# Side-chain swaps in a nanobody against a Lachnospiraceae Hpt domain

The target was an Hpt domain-containing protein from Lachnospiraceae, and the sequence used may be just one domain of it. The binder was a 118-residue nanobody.

Target sequence: MGVFIDKLEAYGADTEVGLARFAGDEGLYERCFYMLIDDENFATLQEAVAAKKYDEAFSAAHALKGVVGNLELAPLYQAVSVAVESLRASKLDNIEAEVAKVAEEYEKIKAL

Starting nanobody: QVQLVEYGGGSVQAGGYLRLSCVASGSISSILMMGWYRQAPGKERELVASIESSGSILYADSVKGRFTISRDNAKNTVYLQMNSLKPEDTAVYYCAALDFPGRIDVYWGQGTQVTVSS

Predicted starting complex, target first:
């Protein structure tokens, strides 16, 4: 196992499941991980919530949830899932705090 | 669903060449990566070469300068030209395709045997 897998494990990712999804190919897993880092869905989510465009926020959060789930990034996946369910139910009282938690987890991922 | 079929495997003497092809069919409008992996008996499957939708190409160090990957988008086909073959290249070669960021594992072909005798 290389340095990339070790960092993901320390973060809390389910790397066994993730690696299996990517053919046992750590390099492929890593390349797809960096595609998440460059993906615009998180920025779109933040912008949409700030502009109170909650349908757009849901679409961005839902797309982000799928990508994060495929990468097995459990802490970020849980944070995004909370925001997705709040947006789905139009329960917006805490949406800004929930997106802030997503941002916190995303910054941890970027620092790897 | 994406289906992959490999062609072109066989036996050749060291120093020889082979060309593999892989034809993709099914729902192929959004394939991020296609590539070739190989697995020798008792060893882990390893990347040989990949080509991404962006056009980016990656080769394993062990094949650089000898193997060339290419893609024909009109035919949904990827090729692996294998020159200067060595006995160490003997393996089952698998075509692979990735539909990321969907929730699907890498798609694999059935594999084609390449045998290089000294």
């Amino acid at each position: 196992m290389g340095v990339f897998i070790d960092k993901l494990e320390a973060y809390g990712a389910d790397t066994e499941v993730g690696l299996a999804r990517f053919a046992g190919d750590e390099g492929l897993y890593e390349r797809c991980f960096y595609m998440l880092i460059d993906d615009e869905n998180f920025a779109t989510l933040q912008e949409a919530v700030a502009a109170k465009k909650y349908d757009e926020a849901f679409s961005a959060a839902h797309a982000l949830k799928g990508v994060v789930g495929n990468l097995e990034l459990a802490p970020l996946y849980q944070a995004v899932s909370v925001a997705v369910e709040s947006l789905r139910a139009s329960k917006l009282d805490n949406i800004e705090a929930e997106v802030a938690k997503v941002a916190e987890e995303y910054e941890k991922i970027k620092a790897l | 669903q994406v289906q992959l079929v490999e062609y072109g495997g066989g036996s050749v003497q060291a120093g020889g060449y082979l060309r593999l092809s892989c034809v993709a069919s099914g729902s192929i409008s959004s394939i991020l990566m296609m590539g070739w992996y190989r697995q020798a008996p008792g060893k882990e499957r390893e990347l040989v070469a990949s080509i991404e939708s962006s056009g980016s190409i990656l080769y394993a160090d062990s094949v650089k300068g000898r193997f060339t990957i290419s893609r024909d988008n009109a035919k949904n086909t990827v090729y692996l030209q294998m020159n200067s073959l060595k006995p160490e290249d003997t393996a089952v070669y698998y075509c692979a395709a990735l539909d990321f960021p969907g929730r699907i594992d890498v798609y694999w072909g059935q594999g084609t045997q390449v045998t290089v005798s000294s």

The site comprised the target's helical residues A20, R21, G27, L28, R31, C32, M35, L36, V67 and N70, along with loop residues F22, A23 and D25. Nanobody positions are numbered sequentially along the chain, not by an antibody scheme.

Nothing was measured in the lab; every structure and every effect was computed. Each candidate was made by swapping nanobody residues in the current lead and was then compared with it. The first lead was the starting nanobody, which could not be placed on the target with confidence.

## 1. L98I/P101G/V106Y

These three CDR3 swaps ranked lower than the start. They moved a side-chain branch, replaced a rigid proline with flexible glycine and added an aromatic ring. Neither design had a reliable pose, so contacts could not explain the loss. The start remained the lead.

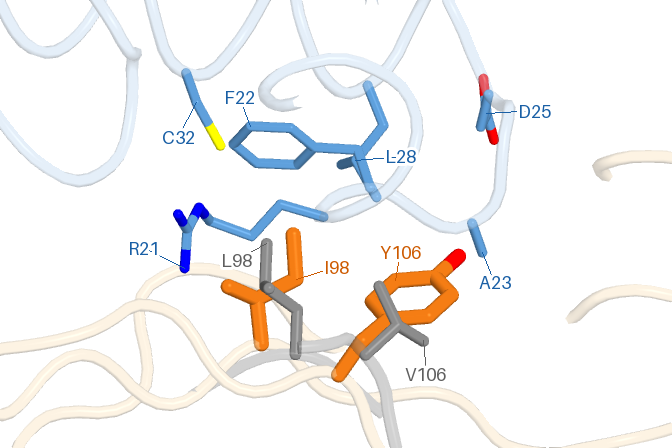
V106Y and L98I near target F22, A23, L28 and C32, with old side chains gray, new ones orange and target residues blue, as in all close-ups. The close-ups each come from a single predicted structure, whose polar contacts are dashed; the description keeps to bonds found in a majority of the models.

## 2. S50N/F100Y/D105Y

Predicted binding was essentially unchanged by S50N/F100Y/D105Y. CDR2 gained an amide, while CDR3 gained tyrosine hydroxyls and shed a negative charge. The placement stayed uncertain, and the swaps were not kept.

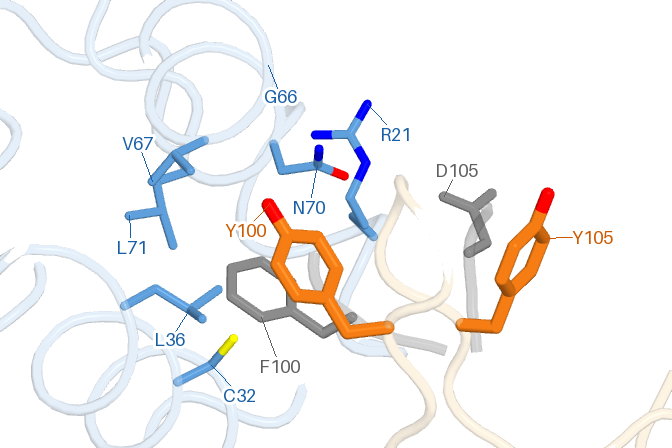
F100Y and D105Y with target R21, C32, L36, V67 and N70.

## 3. L32S/F100H/D105G

This candidate was a predicted loss. It made hydrophobic side chains in CDR1 and CDR3 more polar and removed the side chain at position 105. With no dependable pose, the cause remained open.

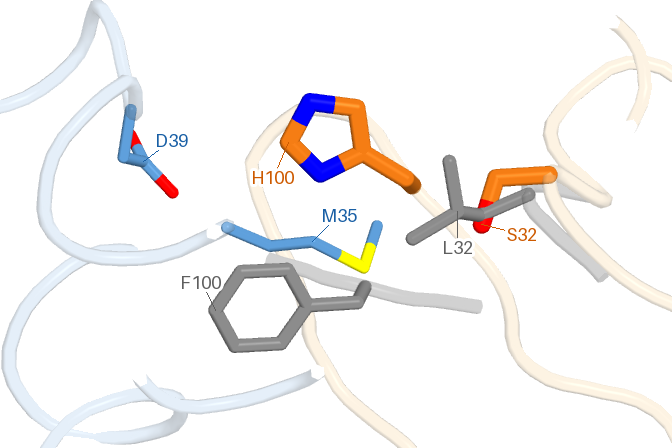
F100H and L32S near target M35 and D39, with the old binder laid onto the new pose.

## 4. L58G/F100P/R103I

Together, these swaps were computed to be unfavorable. CDR2 lost a leucine side chain, and CDR3 exchanged an aromatic ring for proline and a positive charge for a branched hydrocarbon. Again, there were no trustworthy contacts to interpret.

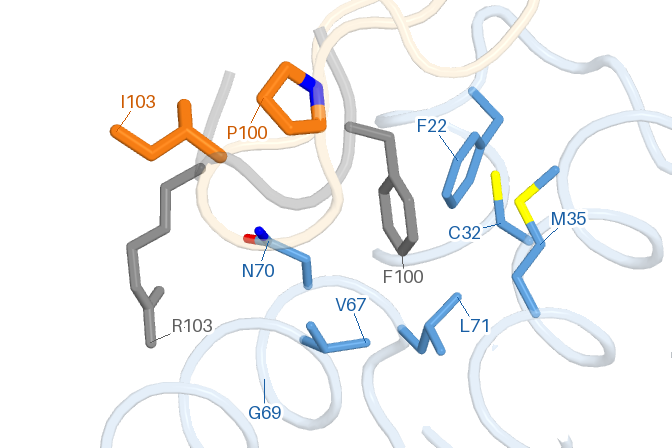
R103I and F100P with target F22, C32, M35, V67 and N70.

## 5. L98S

On its own, L98S reduced predicted binding. The result suggested that leucine suited this CDR3 position better than small, polar serine, although the unsettled pose could not show why. The starting sequence was still the lead.

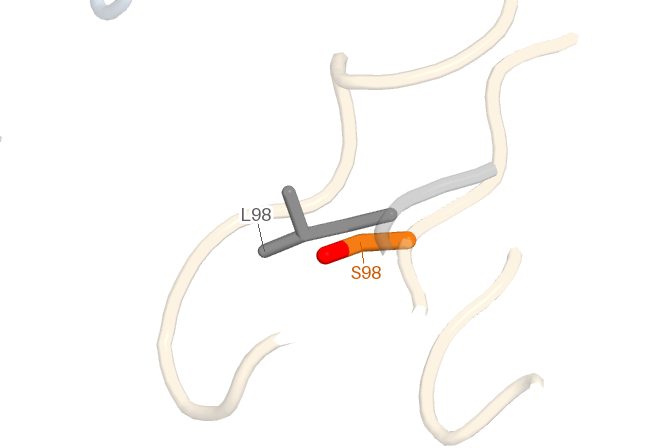
L98S, with the old binder laid onto the new pose and no target residue close enough to be drawn.

## 6. F100Y/R103N/V106L

This CDR3 combination gave a predicted gain and became the current lead. A defined pose emerged, in which the nanobody's Y100 rested against target M35 and hydrogen-bonded to target D39. Its N103 hydrogen-bonded to target N70, and its L106 lay against target F22 and L28.

The chemistry was plausible: tyrosine offered both a ring and a hydroxyl, one amide met another, and leucine reached farther than valine over a nonpolar surface. No single swap could take the credit, however, and F100Y had already appeared in candidate 2 without a net benefit.

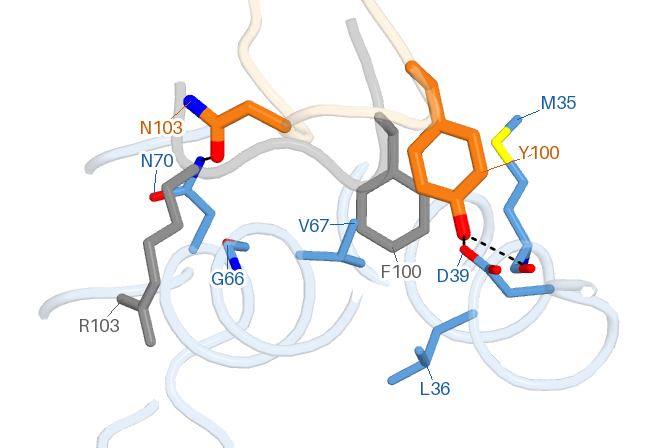
F100Y and R103N with target M35, L36, D39 and N70, the old binder laid onto the new pose.

## 7. E52M

A large predicted gain followed from E52M in CDR2, making this the current lead. The nanobody's E52 had formed a salt bridge with target R31. M52 instead packed against target L28 and R31, and the pose shifted.

In the new arrangement, nanobody S56 hydrogen-bonded to target R31 through both backbone and side chain, and nanobody L98 moved from target C32 to F22. The nanobody's I104 also left target C32, and its Y100 lost the bond to target D39.

Arginine has a long hydrocarbon stem beneath its charged tip. Flexible, nonpolar methionine probably fitted that stem and the neighboring leucine better than glutamate had, while leaving the tip available to other partners.

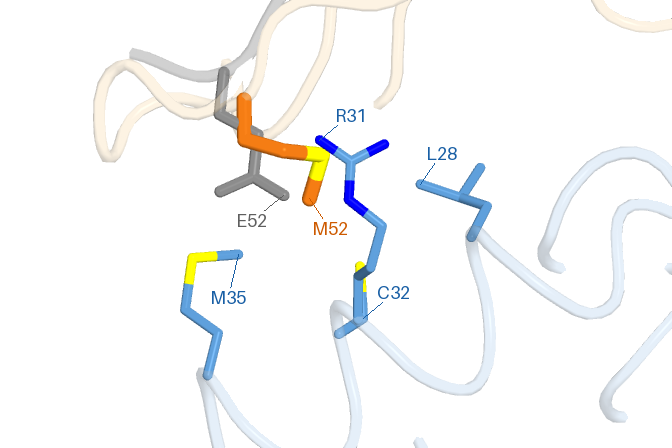
E52M with target L28, R31, C32 and M35, the old binder laid onto the new pose.

## 8. L58D/N103Y

Predicted binding improved with L58D/N103Y, and the pair was carried into the current lead. In CDR2, L58 had only grazed target R31, whereas D58 packed against it and formed a salt bridge. This came despite bringing D58 close to the like charge of target D25. Position 103 made only slight contact with target N70, whether asparagine or tyrosine.

The salt bridge was the more visible explanation, since it gave target R31 an acidic partner again while M52 stayed in place. Neither swap was tested alone, so that remained an inference.

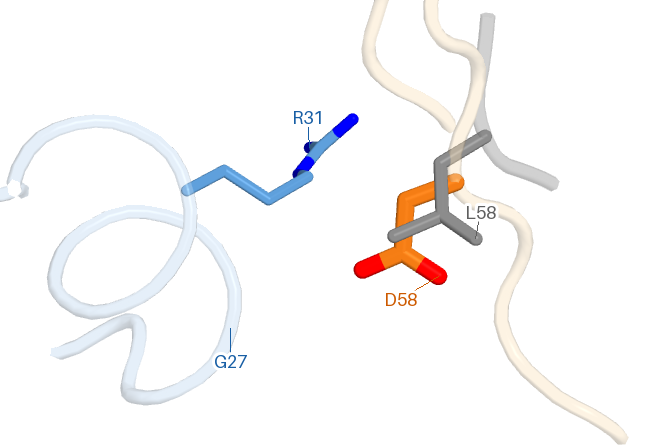
L58D with target G27 and R31.

## 9. M33V/Y103N

This pair ranked far below the current lead. In CDR1, V33 still packed against target L28 as M33 had, and N103 was as marginal a partner for target N70 as Y103. The visible change was at the nanobody's M52, which left target L28 for C32.

Shortening residue 33 may have altered the packing around M52, but the accompanying swap at 103 prevented a firm assignment. Both were discarded.

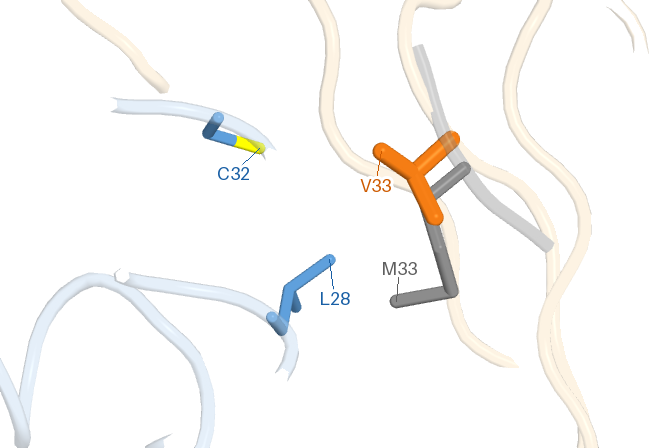
M33V with target L28 and C32.

## 10. L32E/M52T

The computed effect of L32E/M52T was strongly unfavorable. In the lead, nanobody M52 spanned target L28, R31 and M35, but T52 held no stable contact. CDR1 residue 32 went from brushing target M35 and L36 as leucine to packing against M35 as glutamate.

The pose shifted, drawing nanobody L98 and I104 onto target C32. Target R31 lost its hydrogen bond from nanobody S50 and its packing with D58. Threonine was probably too short to replace methionine, though either swap could have driven the loss.

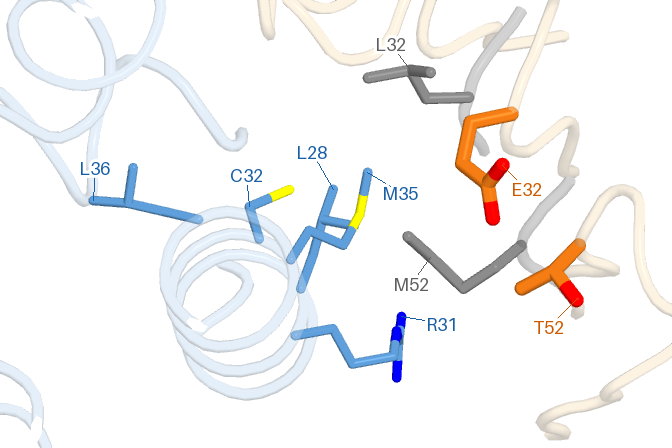
M52T and L32E with target L28, R31, C32, M35 and L36.

## 11. M33V/M52T/Y103N

Predicted binding fell sharply with these three swaps. The nanobody's T52 reached target M35 but neither L28 nor R31, and its framework residue Y37 lost contact with target A23. Positions 33 and 103 kept their earlier partners.

The reduced reach again fitted a need for a long side chain at 52. Yet M33V/Y103N had already produced a large loss, so the cost of M52T could not be separated out.

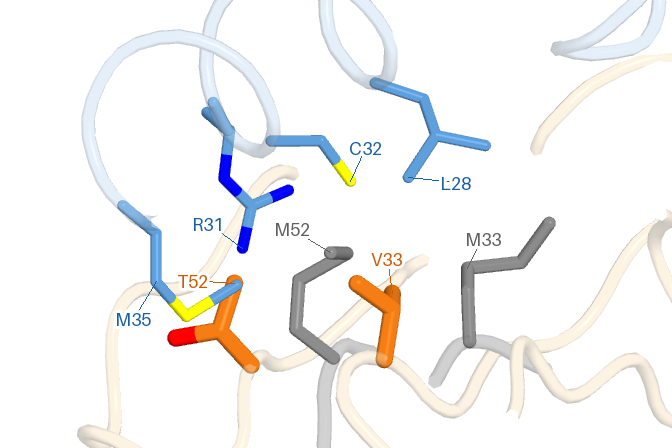
M52T and M33V with target L28, R31, C32 and M35.

## 12. L32E/S54K/Y103N

This candidate ranked lower than the current lead. Nanobody E32 packed against target M35, while K54 in CDR2 gave up the light touch S54 had made there. N103 settled against target G66 and made a backbone hydrogen bond to target N70.

As the pose shifted, the nanobody's Y100 gained packing and a hydrogen bond at target M35, and its L98 reached target C32. However, its M52 left target L28 and M35, and its S50 lost the bond to target R31. The added CDR3 contacts apparently did not make up for those lost by CDR2.

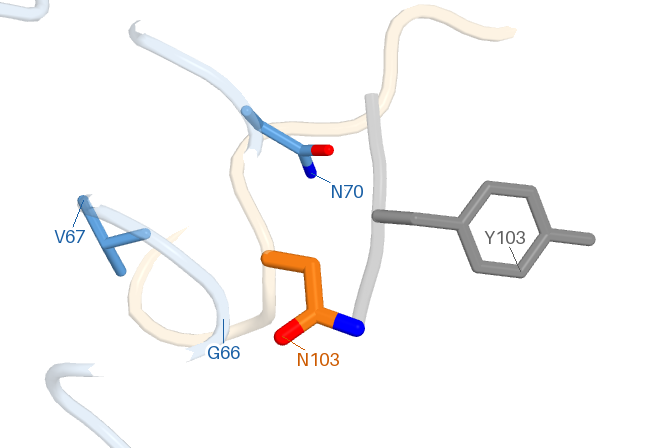
Y103N with target G66, V67 and N70.

## 13. L32E

Alone, L32E caused a large predicted loss. The glutamate pressed against target M35, which leucine had only skimmed, and the pose shifted. Nanobody L98 gained target C32 and M35, and Y100 also gained M35. Meanwhile, nanobody M52 lost target L28 and M35, and S50 no longer bonded to target R31.

A charge beside this nonpolar patch may have displaced the CDR2 contacts. This swap was enough to give a loss as large in kind as that of candidate 10, without M52T.

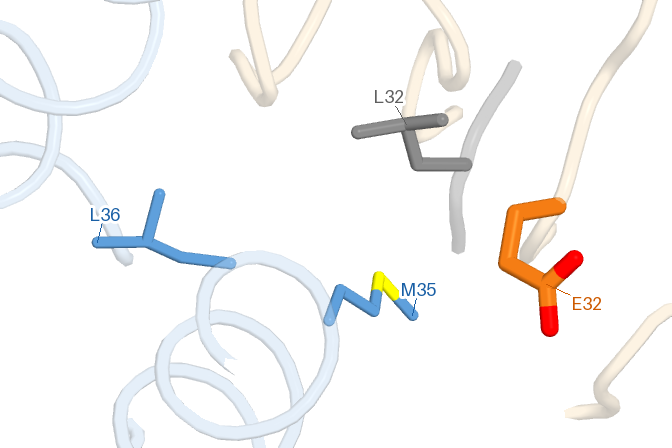
L32E with target M35 and L36.

## 14. L32R

The opposite charge, L32R, also ranked far lower. R32 likewise packed against target M35. The nanobody's Y100 regained its bond to target D39, and its I104 reached target C32 and V67. In exchange, packing was lost between nanobody M52 and target L28, D58 and target R31, and L98 and target F22.

Since both charges were unfavorable, the sign seemed not to be the issue. The likelier reading was that a long, charged side chain fitted poorly here, and that leucine mattered despite its light contact.

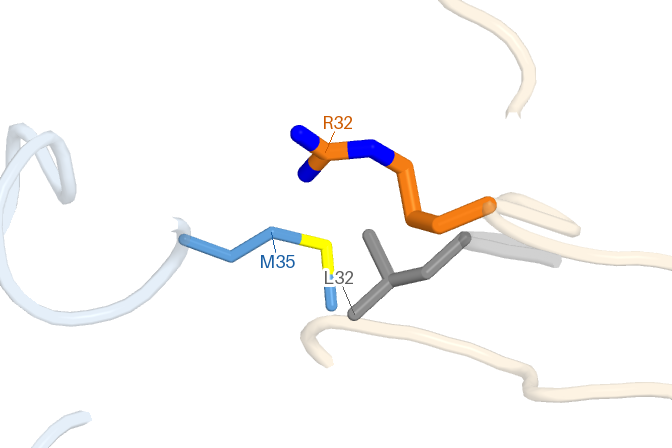
L32R with target M35, the old binder laid onto the new pose.

## 15. S54D

S54D left predicted binding about where it was. The nanobody's D54 packed against target M35 more fully than serine had, while its D58 lost packing against target R31. The changes may have offset each other, or both may have mattered little. The lead kept S54.

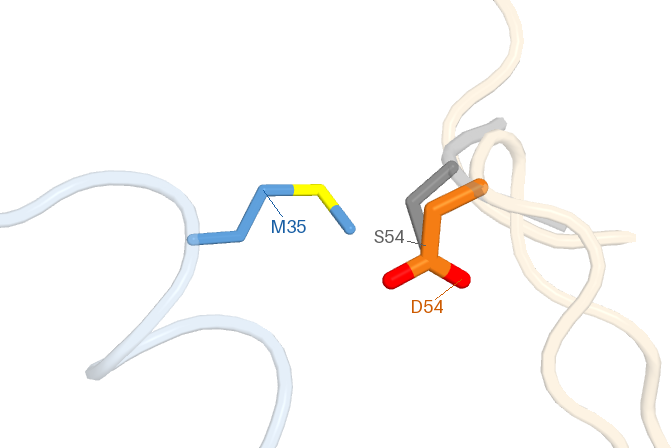
S54D with target M35.

## 16. L32E/Y103N

This pair was computed to be unfavorable. As in candidate 12, nanobody E32 and Y100 engaged target M35, L98 reached target C32, and N103 made a backbone hydrogen bond to target N70. Once more, nanobody M52 left target L28 and M35, and S50 lost its bond to target R31.

The loss was milder than with L32E alone, suggesting that N103 partly compensated, perhaps through the bond to target N70. Asparagine at 103 was therefore not harmful in every setting. The lead did not change.

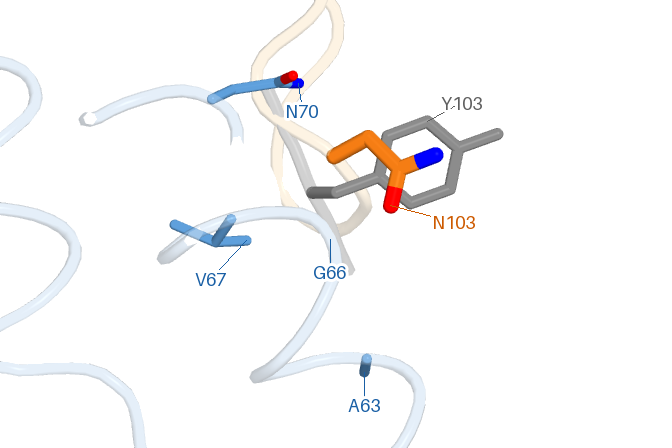
Y103N with target A63, G66, V67 and N70, the old binder laid onto the new pose.

## The final design

Candidate 8 was the best overall, carrying E52M/L58D/F100Y/R103Y/V106L relative to the start. It ranked far higher than the starting nanobody, and its predicted interface was moderately confident.

Final nanobody: QVQLVEYGGGSVQAGGYLRLSCVASGSISSILMMGWYRQAPGKERELVASIMSSGSIDYADSVKGRFTISRDNAKNTVYLQMNSLKPEDTAVYYCAALDYPGYIDLYWGQGTQVTVSS

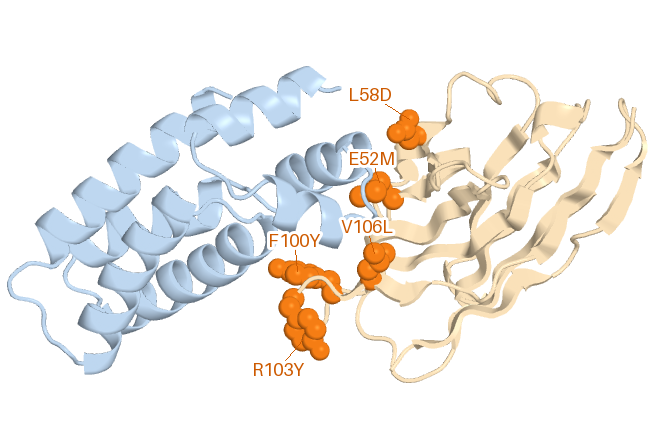
The whole final complex, with the target pale blue, the binder pale orange and side chains that differ from the start as orange spheres.

## What this target wants from a binder

The predictions favored a long, flexible, nonpolar side chain at nanobody position 52, lying across target L28, R31 and M35. Methionine there gave the clearest isolated gain, and every losing candidate built on the final design had lost that position's contact with target L28. Nanobody M33 also covered target L28. Polar partners for target R31 came from the nanobody's S50, the S56 backbone and an acid at 58, although D58 was introduced only as part of a pair.

The favored pose also used hydrophobic CDR3 residues: L98 on target F22 and L28, Y100 on target L36, I104 on target R21, F22 and N70, and L106 on target A23. Nanobody G102 and I104 made backbone hydrogen bonds to target N70. The framework's aromatic Y37 and W108 rested on target A23, with Y37 also hydrogen-bonding to target D25. Most of these contacts were not tested individually.

The predictions argued against glutamate or arginine in place of nanobody L32 and, from the unsettled starting design, against serine at 98. Shorter side chains at 33 and 52 were disfavored too, though only in combinations. Position 54 tolerated aspartate, and the preference at 103 remained unresolved. Overall, they favored preserving the CDR2 contacts around target L28 and R31 over adding CDR3 contacts at target C32 and M35.